Side-chain swaps in a minibinder for a Pseudoalteromonas Mrr domain protein

Our target is the restriction endonuclease type IV Mrr domain-containing protein from Pseudoalteromonas.

Target sequence: MWFITTLKEPYKFYNKNGIPILVSEIEWTNCIYDADGDVVGECSPSVIKNKQQALLALVGAGVFGFPSKSEAKEFAKGLKLKTWNYLQLG

Starting minibinder: SRQTEREVRQALANVFRNAGSPDEAINGVENFLMYVPRNADSLAGQRALYKAIREDIPRLAKQKGLSDEVLNELLGKAQRRIDEVDAAQ

The two are predicted to dock like this:
Amino acid sequence: MWFITTLKEPYKFYNKNGIPILVSEIEWTNCIYDADGDVVGECSPSVIKNKQQALLALVGAGVFGFPSKSEAKEFAKGLKLKTWNYLQLG
Amino acid sequence: SRQTEREVRQALANVFRNAGSPDEAINGVENFLMYVPRNADSLAGQRALYKAIREDIPRLAKQKGLSDEVLNELLGKAQRRIDEVDAAQ
């Protein structure tokens, strides 16, 4: 699923009607982990640590997602956002 | 797993709680059903999650004050996902 975000940290998300939503229960990290849980790199801006938990948190908060990046792009254009980022979960 | 199902049920309850209108509830549940397969490791797991959603919809819709027409639409959405899983097995 593809989500539109704005702002760098914390990321702002949007419902279907374009109302901004902050989702406080998402855990963020600047670390890149391998399959064993070891740190293999760093990232900036931060990324979501637990993508399954974050997916449920976003959907429960009313954040609207899309099955494709192009549909998410059209949504962002419809909101007249000047800049945005993509977040893929799941 | 039981923990995944508990988390899914709580997220569904939040969809209803955060909806500001019947249309928002319908769209939120449809959006939610699109995400459910990503929380399961198998078709049987997906079916179990869709069944859990179908089980909770009547209570959550009643608590939200949604009409019987809306309730039946939501139940139909959940049932179609169950039927799709059953057809894939």
């Amino acid at each position: 699923m593809w989500f539109i975000t704005t702002l760098k940290e914390p990321y702002k998300f949007y419902n279907k009607n374009g109302i901004p939503i902050l989702v406080s229960e998402i855990e963020w990290t600047n670390c890149i982990y391998d399959a064993d849980g070891d740190v293999v790199g760093e990232c900036s801006p931060s990324v979501i640590k637990n993508k399954q938990q974050a997916l449920l948190a976003l959907v429960g908060a009313g954040v609207f997602g899309f099955p494709s990046k192009s549909e998410a792009k059209e949504f962002a254009k419809g909101l007249k956002l000047k800049t945005w980022n993509y977040l893929q979960l799941g | 797993s039981r923990q995944t199902e508990r988390e899914v049920r709580q997220a569904l309850a939040n969809v209803f709680r955060n909806a500001g209108s019947p249309d928002e509830a319908i769209n939120g549940v449809e959006n939610f059903l699109m995400y459910v397969p990503r929380n399961a490791d198998s078709l049987a797991g997906q079916r179990a999650l869709y069944k859990a959603i179908r089980e909770d919809i009547p209570r959550l819709a009643k608590q939200k004050g949604l009409s019987d027409e809306v309730l039946n639409e939501l139940l139909g959405k959940a049932q179609r996902r169950i039927d799709e899983v059953d057809a894939a097995q």

Every structure and binding effect we discuss is a computed prediction, and none has been measured.

We begin with Y35I, in the binder's second helix. Predicted affinity rises sharply. With tyrosine, the binder has no reliable placement on the target; with isoleucine it settles, and the new side chain rests against target M1, L55 and V59. This nonpolar patch probably suits a compact hydrocarbon better than a large ring tipped with a hydroxyl. The variant becomes our working design.

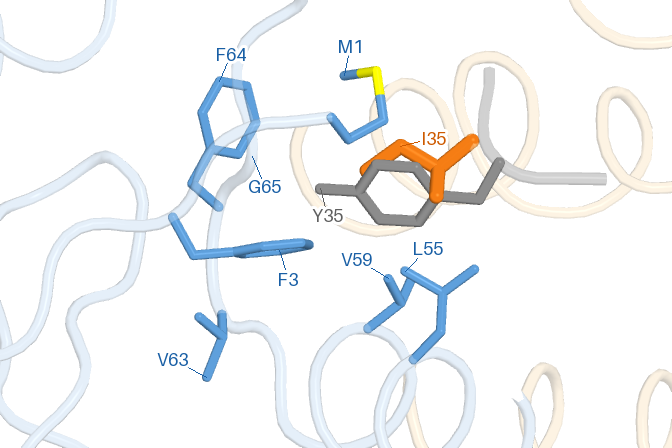
Y35I near target M1, L55 and V59, with the old side chain gray, the new one orange and target residues blue. In every panel, a dashed line is a polar contact in that particular model; the description keeps to bonds found in a majority of the models.

Next comes F32L, a turn earlier in the same helix, and this variant is expected to be a stronger binder. Both side chains touch target V59, so the contact changes lie elsewhere. Binder V15 and N31 now reach target V59, and binder N27 meets target F64, while binder V36 leaves target L56 and V59. The smaller leucine may let the helices seat better. We keep it.

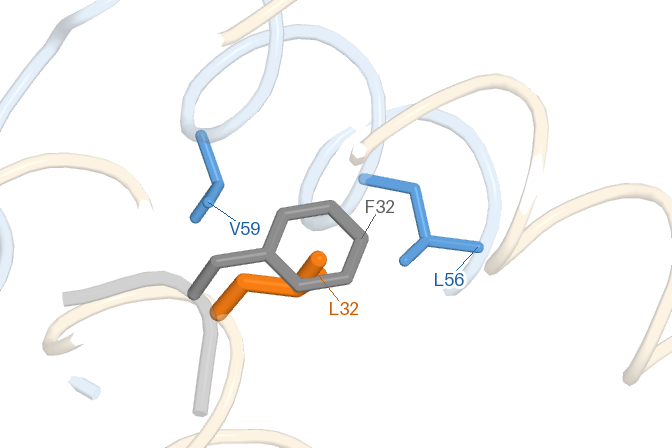
F32L beside target L56 and V59.

With N39L, farther along that helix, predicted affinity hardly moves. Asparagine hydrogen-bonds to target Q52; leucine gives up the bond but still touches Q52 and adds target L56. Meanwhile, binder E7 bonds to Q52, and binder R38 loses target L55. The gains and losses seem to cancel, and the working design stands.

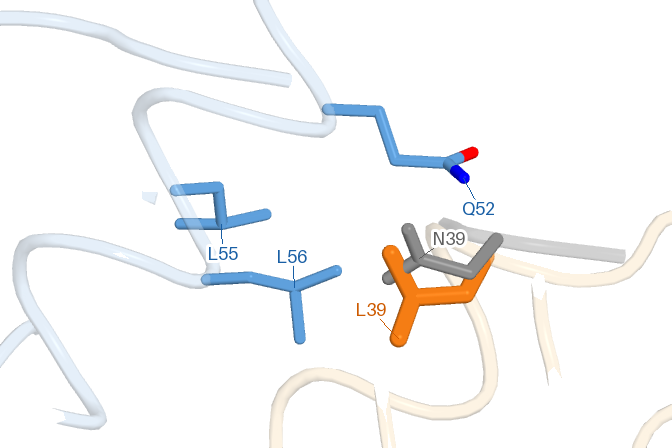
N39L beside target Q52, L55 and L56.

In the first helix, we have N18L. Predicted affinity falls steeply. Asparagine hydrogen-bonds to the backbone of target G60 and lies against target A61. A leucine side chain cannot make that bond, and the binder no longer docks convincingly, which suggests that N18 is a polar anchor. Asparagine stays.

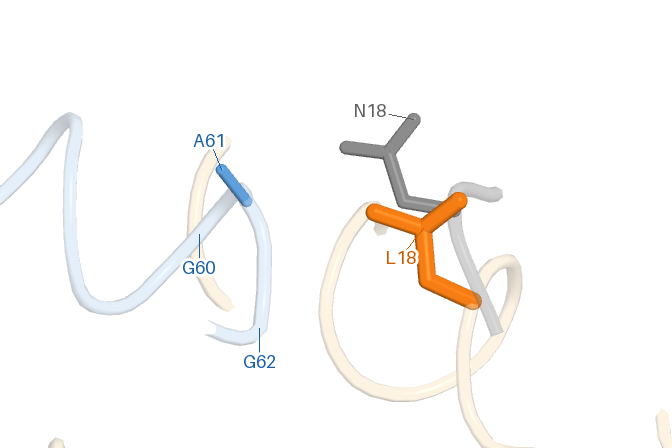
N18L near target G60, A61 and G62.

Back in the second helix, I35L gives what is expected to be a weaker binder. Both isomers touch target M1, L55, L56 and V59, although binder R38 loses its contact with L55. The contacts explain little here; perhaps isoleucine, which branches closer to the backbone, fits the surface more snugly. We retain I35.

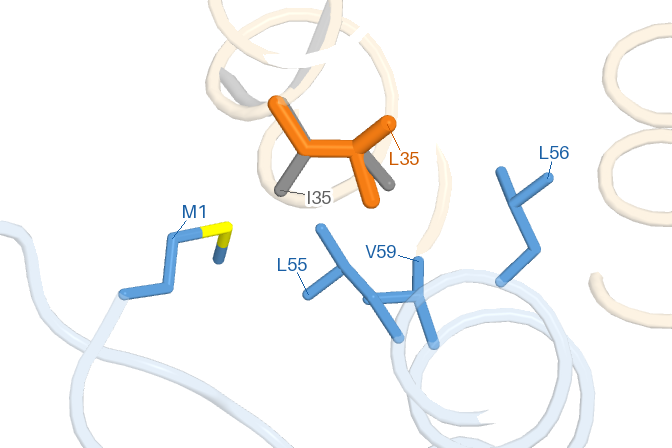
I35L against target M1, L55, L56 and V59.

Now consider N27A, R38I and N39L together, all in the second helix. Predicted affinity rises. A27 preserves the contacts with target K16 and F64. I38 keeps target L55 and G90 but lets go of M1, and L39 again trades a hydrogen bond to target Q52 for contact with L56. Elsewhere, binder E7 reaches target L56, binder D23 touches target K16 and bonds to N17, and binder V15 loses its packing against target G60.

A more nonpolar surface facing the target's leucines may help, but N39L alone was neutral, and we cannot credit any single swap. All three enter the working design.

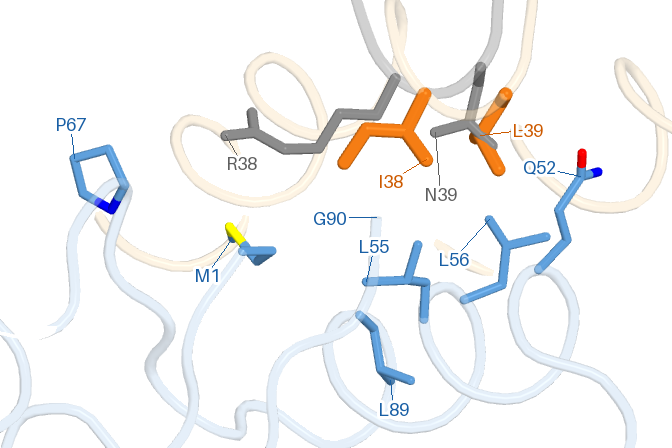
R38I and N39L near target Q52, L55, L56 and G90.

The swap M34W, also in the second helix, leaves predicted affinity about level. Tryptophan meets target M1 and P67 just as methionine does, while binder E7 loses target L56 and binder I35 loses target V59. The large ring finds no new partner, and we keep methionine.

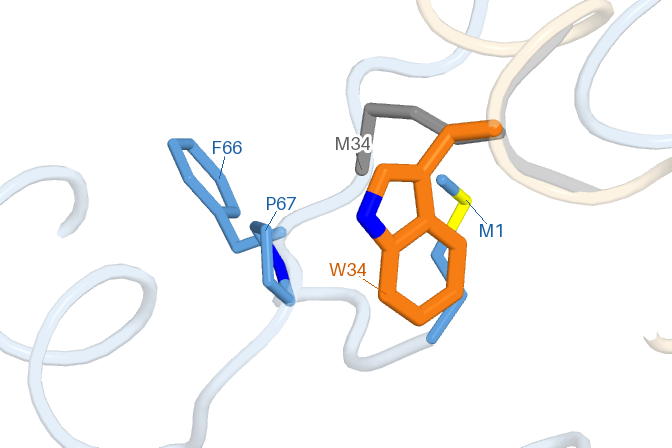
M34W beside target M1, F66 and P67.

Another variant combines V15K and N18L in the first helix with M34E in the second. It is expected to be a far weaker binder. In the working design, V15 touches target V59 and shares a backbone hydrogen bond with G60, binder N18 also bonds to that glycine, and binder M34 covers target M1 and P67. After the swaps, no dependable complex emerges. Charges beside nonpolar surfaces may hurt, but N18L alone was enough for such a drop. We carry none forward.

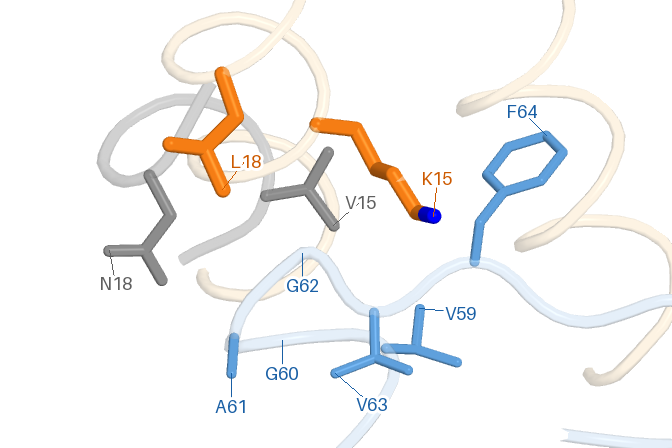
V15K and N18L near target V59, G60 and A61.

What about N31Q, in the middle of the second helix? Predicted affinity is essentially unchanged. The longer amide keeps the hydrogen bond to the backbone of target G65 and still lies against target V59, F64 and G65, losing only M1. Either amide apparently serves, so N31 remains.

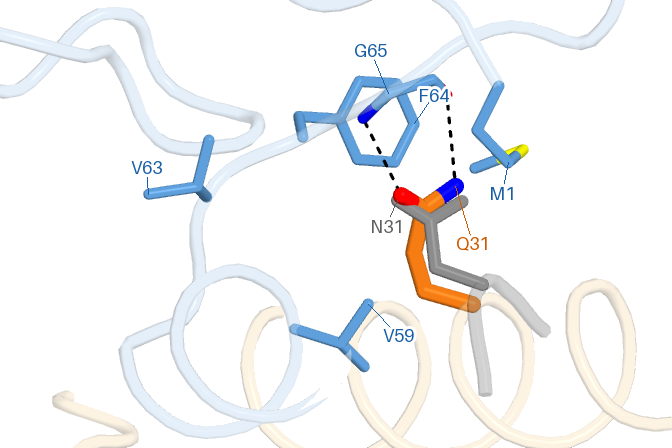
N31Q among target M1, V59, F64 and G65.

Along the same helix, take D23N, A27L and L32G. Here predicted affinity falls. N23 loses aspartate's contact with target K16 and its bond to N17. L27 keeps alanine's partners, while G32 only grazes target V59. Binder E24 also loses its bonds to target N15 and N17. Binder N31 gains a bond to the backbone of target V63 but stops packing against G65, and binder V15 gains packing against target G60. Removing a negative charge near lysine could matter, as could putting flexible glycine in a helix; we cannot separate them. The working design stands.

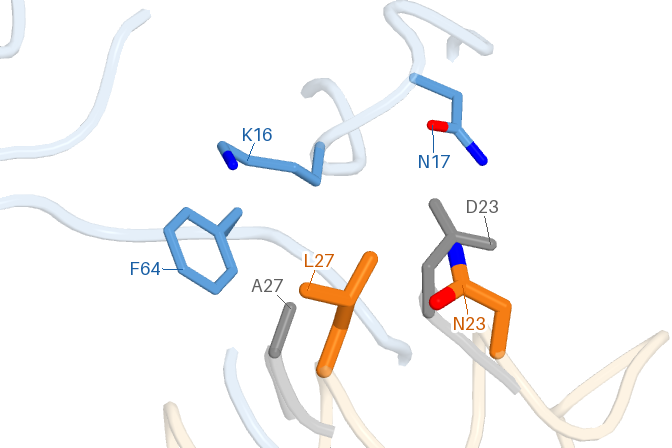
A27L and D23N beside target K16, N17 and F64.

In the third helix, G45A makes no appreciable difference to predicted affinity. Neither residue holds a lasting contact with the target. Alanine generally favors helices, but no benefit shows here, and we keep glycine.

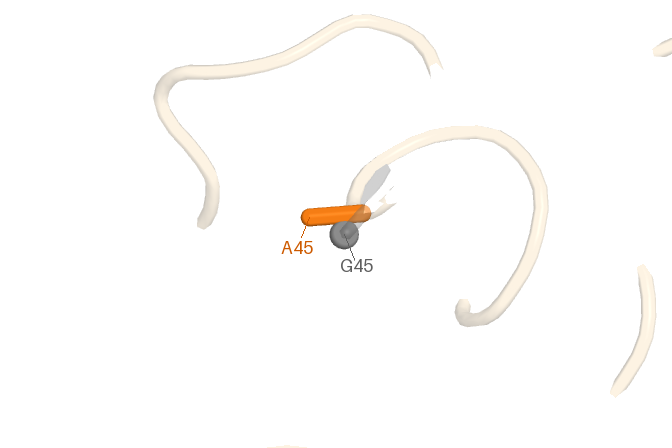
G45A, with no target residue close enough to be drawn.

Then we have E24L and I35V in the second helix, with A44R in the third. This variant is expected to bind about as well as the working design. L24 touches target N15 in place of glutamate's hydrogen bonds to N15 and N17. V35 holds target M1 and L55 but falls short of V59, and position 44 has no steady partner either way. Binder E7 and D23 lose their packing against target L56 and K16, respectively. The contacts do not explain why these losses cost so little. We adopt nothing.

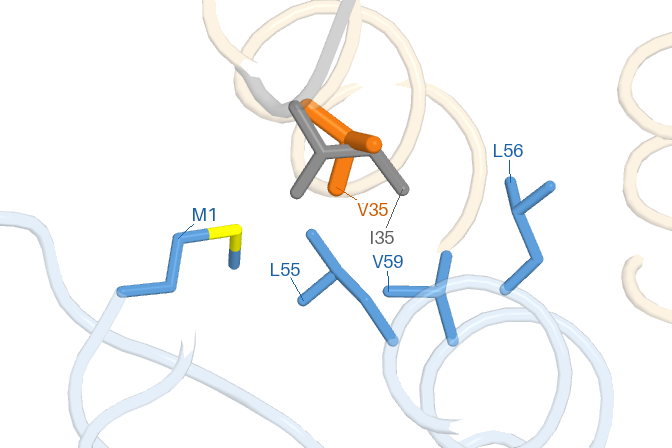
I35V near target M1, L55, L56 and V59.

Combine S21V, in a binder loop, with L32W and M34L, and predicted affinity falls a long way. V21 loses serine's faint contact with target N17. W32 reaches target L56 as well as V59, while L34 leaves target P67 and only brushes M1. The binder shifts, separating its V15 from target V59 and costing its N18 both the bond to target G60 and the contact with A61. Bulky tryptophan may be prying the first helix away, though no variant isolates it. We set these swaps aside.

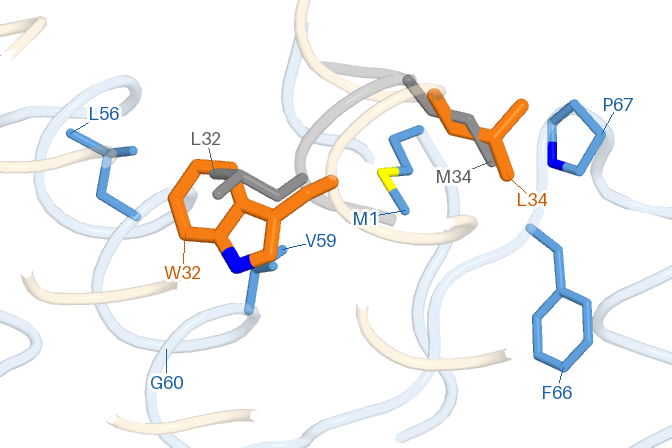
M34L and L32W near target M1, L56, V59 and P67.

The second-helix combination N31Q, I35F and I38M is expected to be a weaker binder. Q31 keeps the bond to target G65 but loses M1 and V59. F35 adds target F3 to isoleucine's partners, and M38 exchanges target L55 for M1. Binder E7, D23 and A27 lose target L56, K16 and F64, respectively. Since N31Q alone was neutral, crowding by the ring at 35 is plausible, echoing tyrosine, but I38M may contribute. The working design is unchanged.

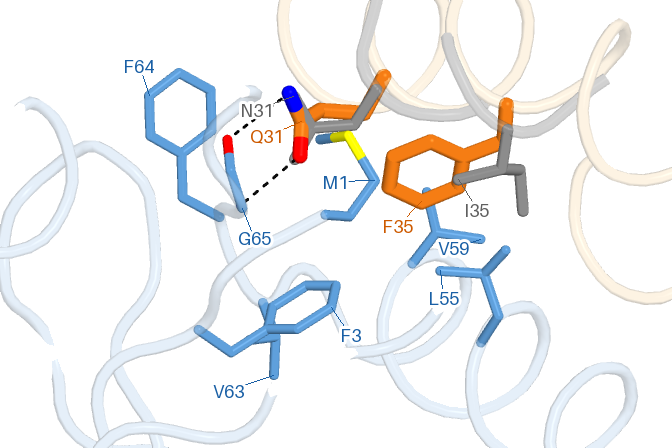
N31Q and I35F near target M1, F3, L55, V59 and G65.

With E24L, A25V and N31Q, again in the second helix, predicted affinity holds roughly steady. L24 gives up glutamate's hydrogen bonds and merely skims target N15, K16 and N17, while position 25 has no regular partner before or after. Q31 retains target F64 and G65 but loses M1 and V59. Binder E7, D23 and A27 shed the same contacts as in the previous variant, and binder V15 gains packing against target G60. E24's bonds appear dispensable, but we take none of these swaps.

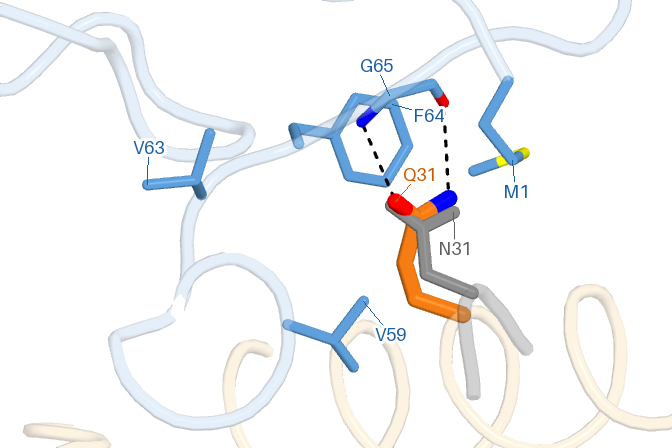
N31Q beside target V59, F64 and G65.

The swap N31M leaves predicted affinity much the same. Methionine preserves the contacts with target M1, V59, F64 and G65 without the hydrogen bond to G65. Filling this space may therefore matter more than making the bond. Asparagine stays.

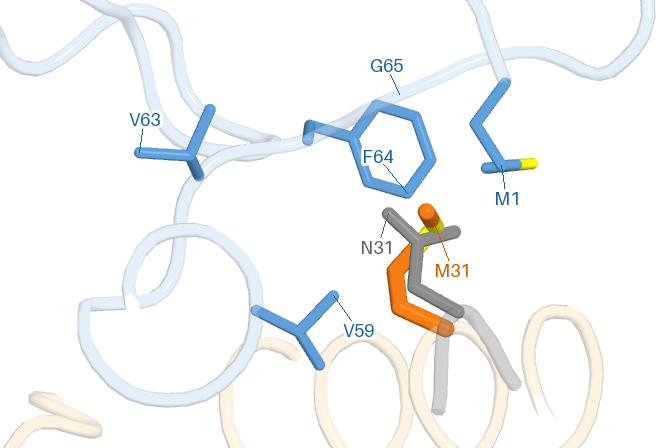
N31M among target M1, V59, F64 and G65.

The best design overall carries N27A, F32L, Y35I, R38I and N39L. Its interface is confidently modelled, and it is expected to be a far stronger binder than the start.

Final sequence: SRQTEREVRQALANVFRNAGSPDEAIAGVENLLMIVPILADSLAGQRALYKAIREDIPRLAKQKGLSDEVLNELLGKAQRRIDEVDAAQ

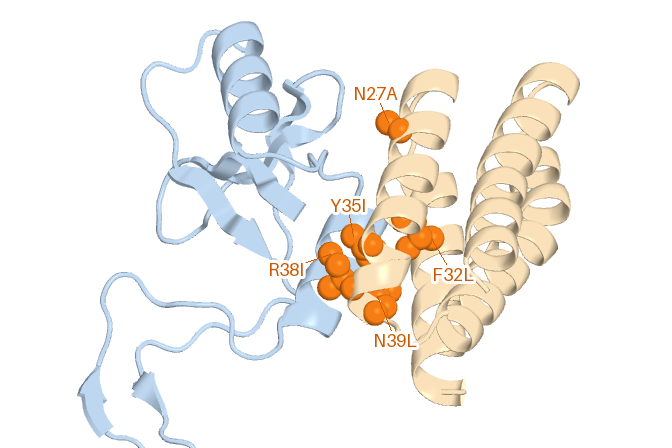
The final complex, with the target pale blue, the binder pale orange and side chains that differ from the start as orange spheres.

So what does this target want? The predictions favor medium-sized aliphatic side chains against its M1, L55, L56 and V59, above all isoleucine at binder position 35 and leucine at 32. They favor A27, I38 and L39 as a group. In the binder's first helix, they favor asparagine at 18, bonded to the backbone of target G60, with binder V15 alongside on target V59.

There is more latitude at binder position 31, which accepts either amide or methionine, and at 34, where methionine or tryptophan covers target M1 and P67. The predictions argue against aromatic rings at 32 and 35, against leucine at 18 or 35 and, more tentatively, against glycine at 32 or charges at 15 and 34, which appear only in combined swaps.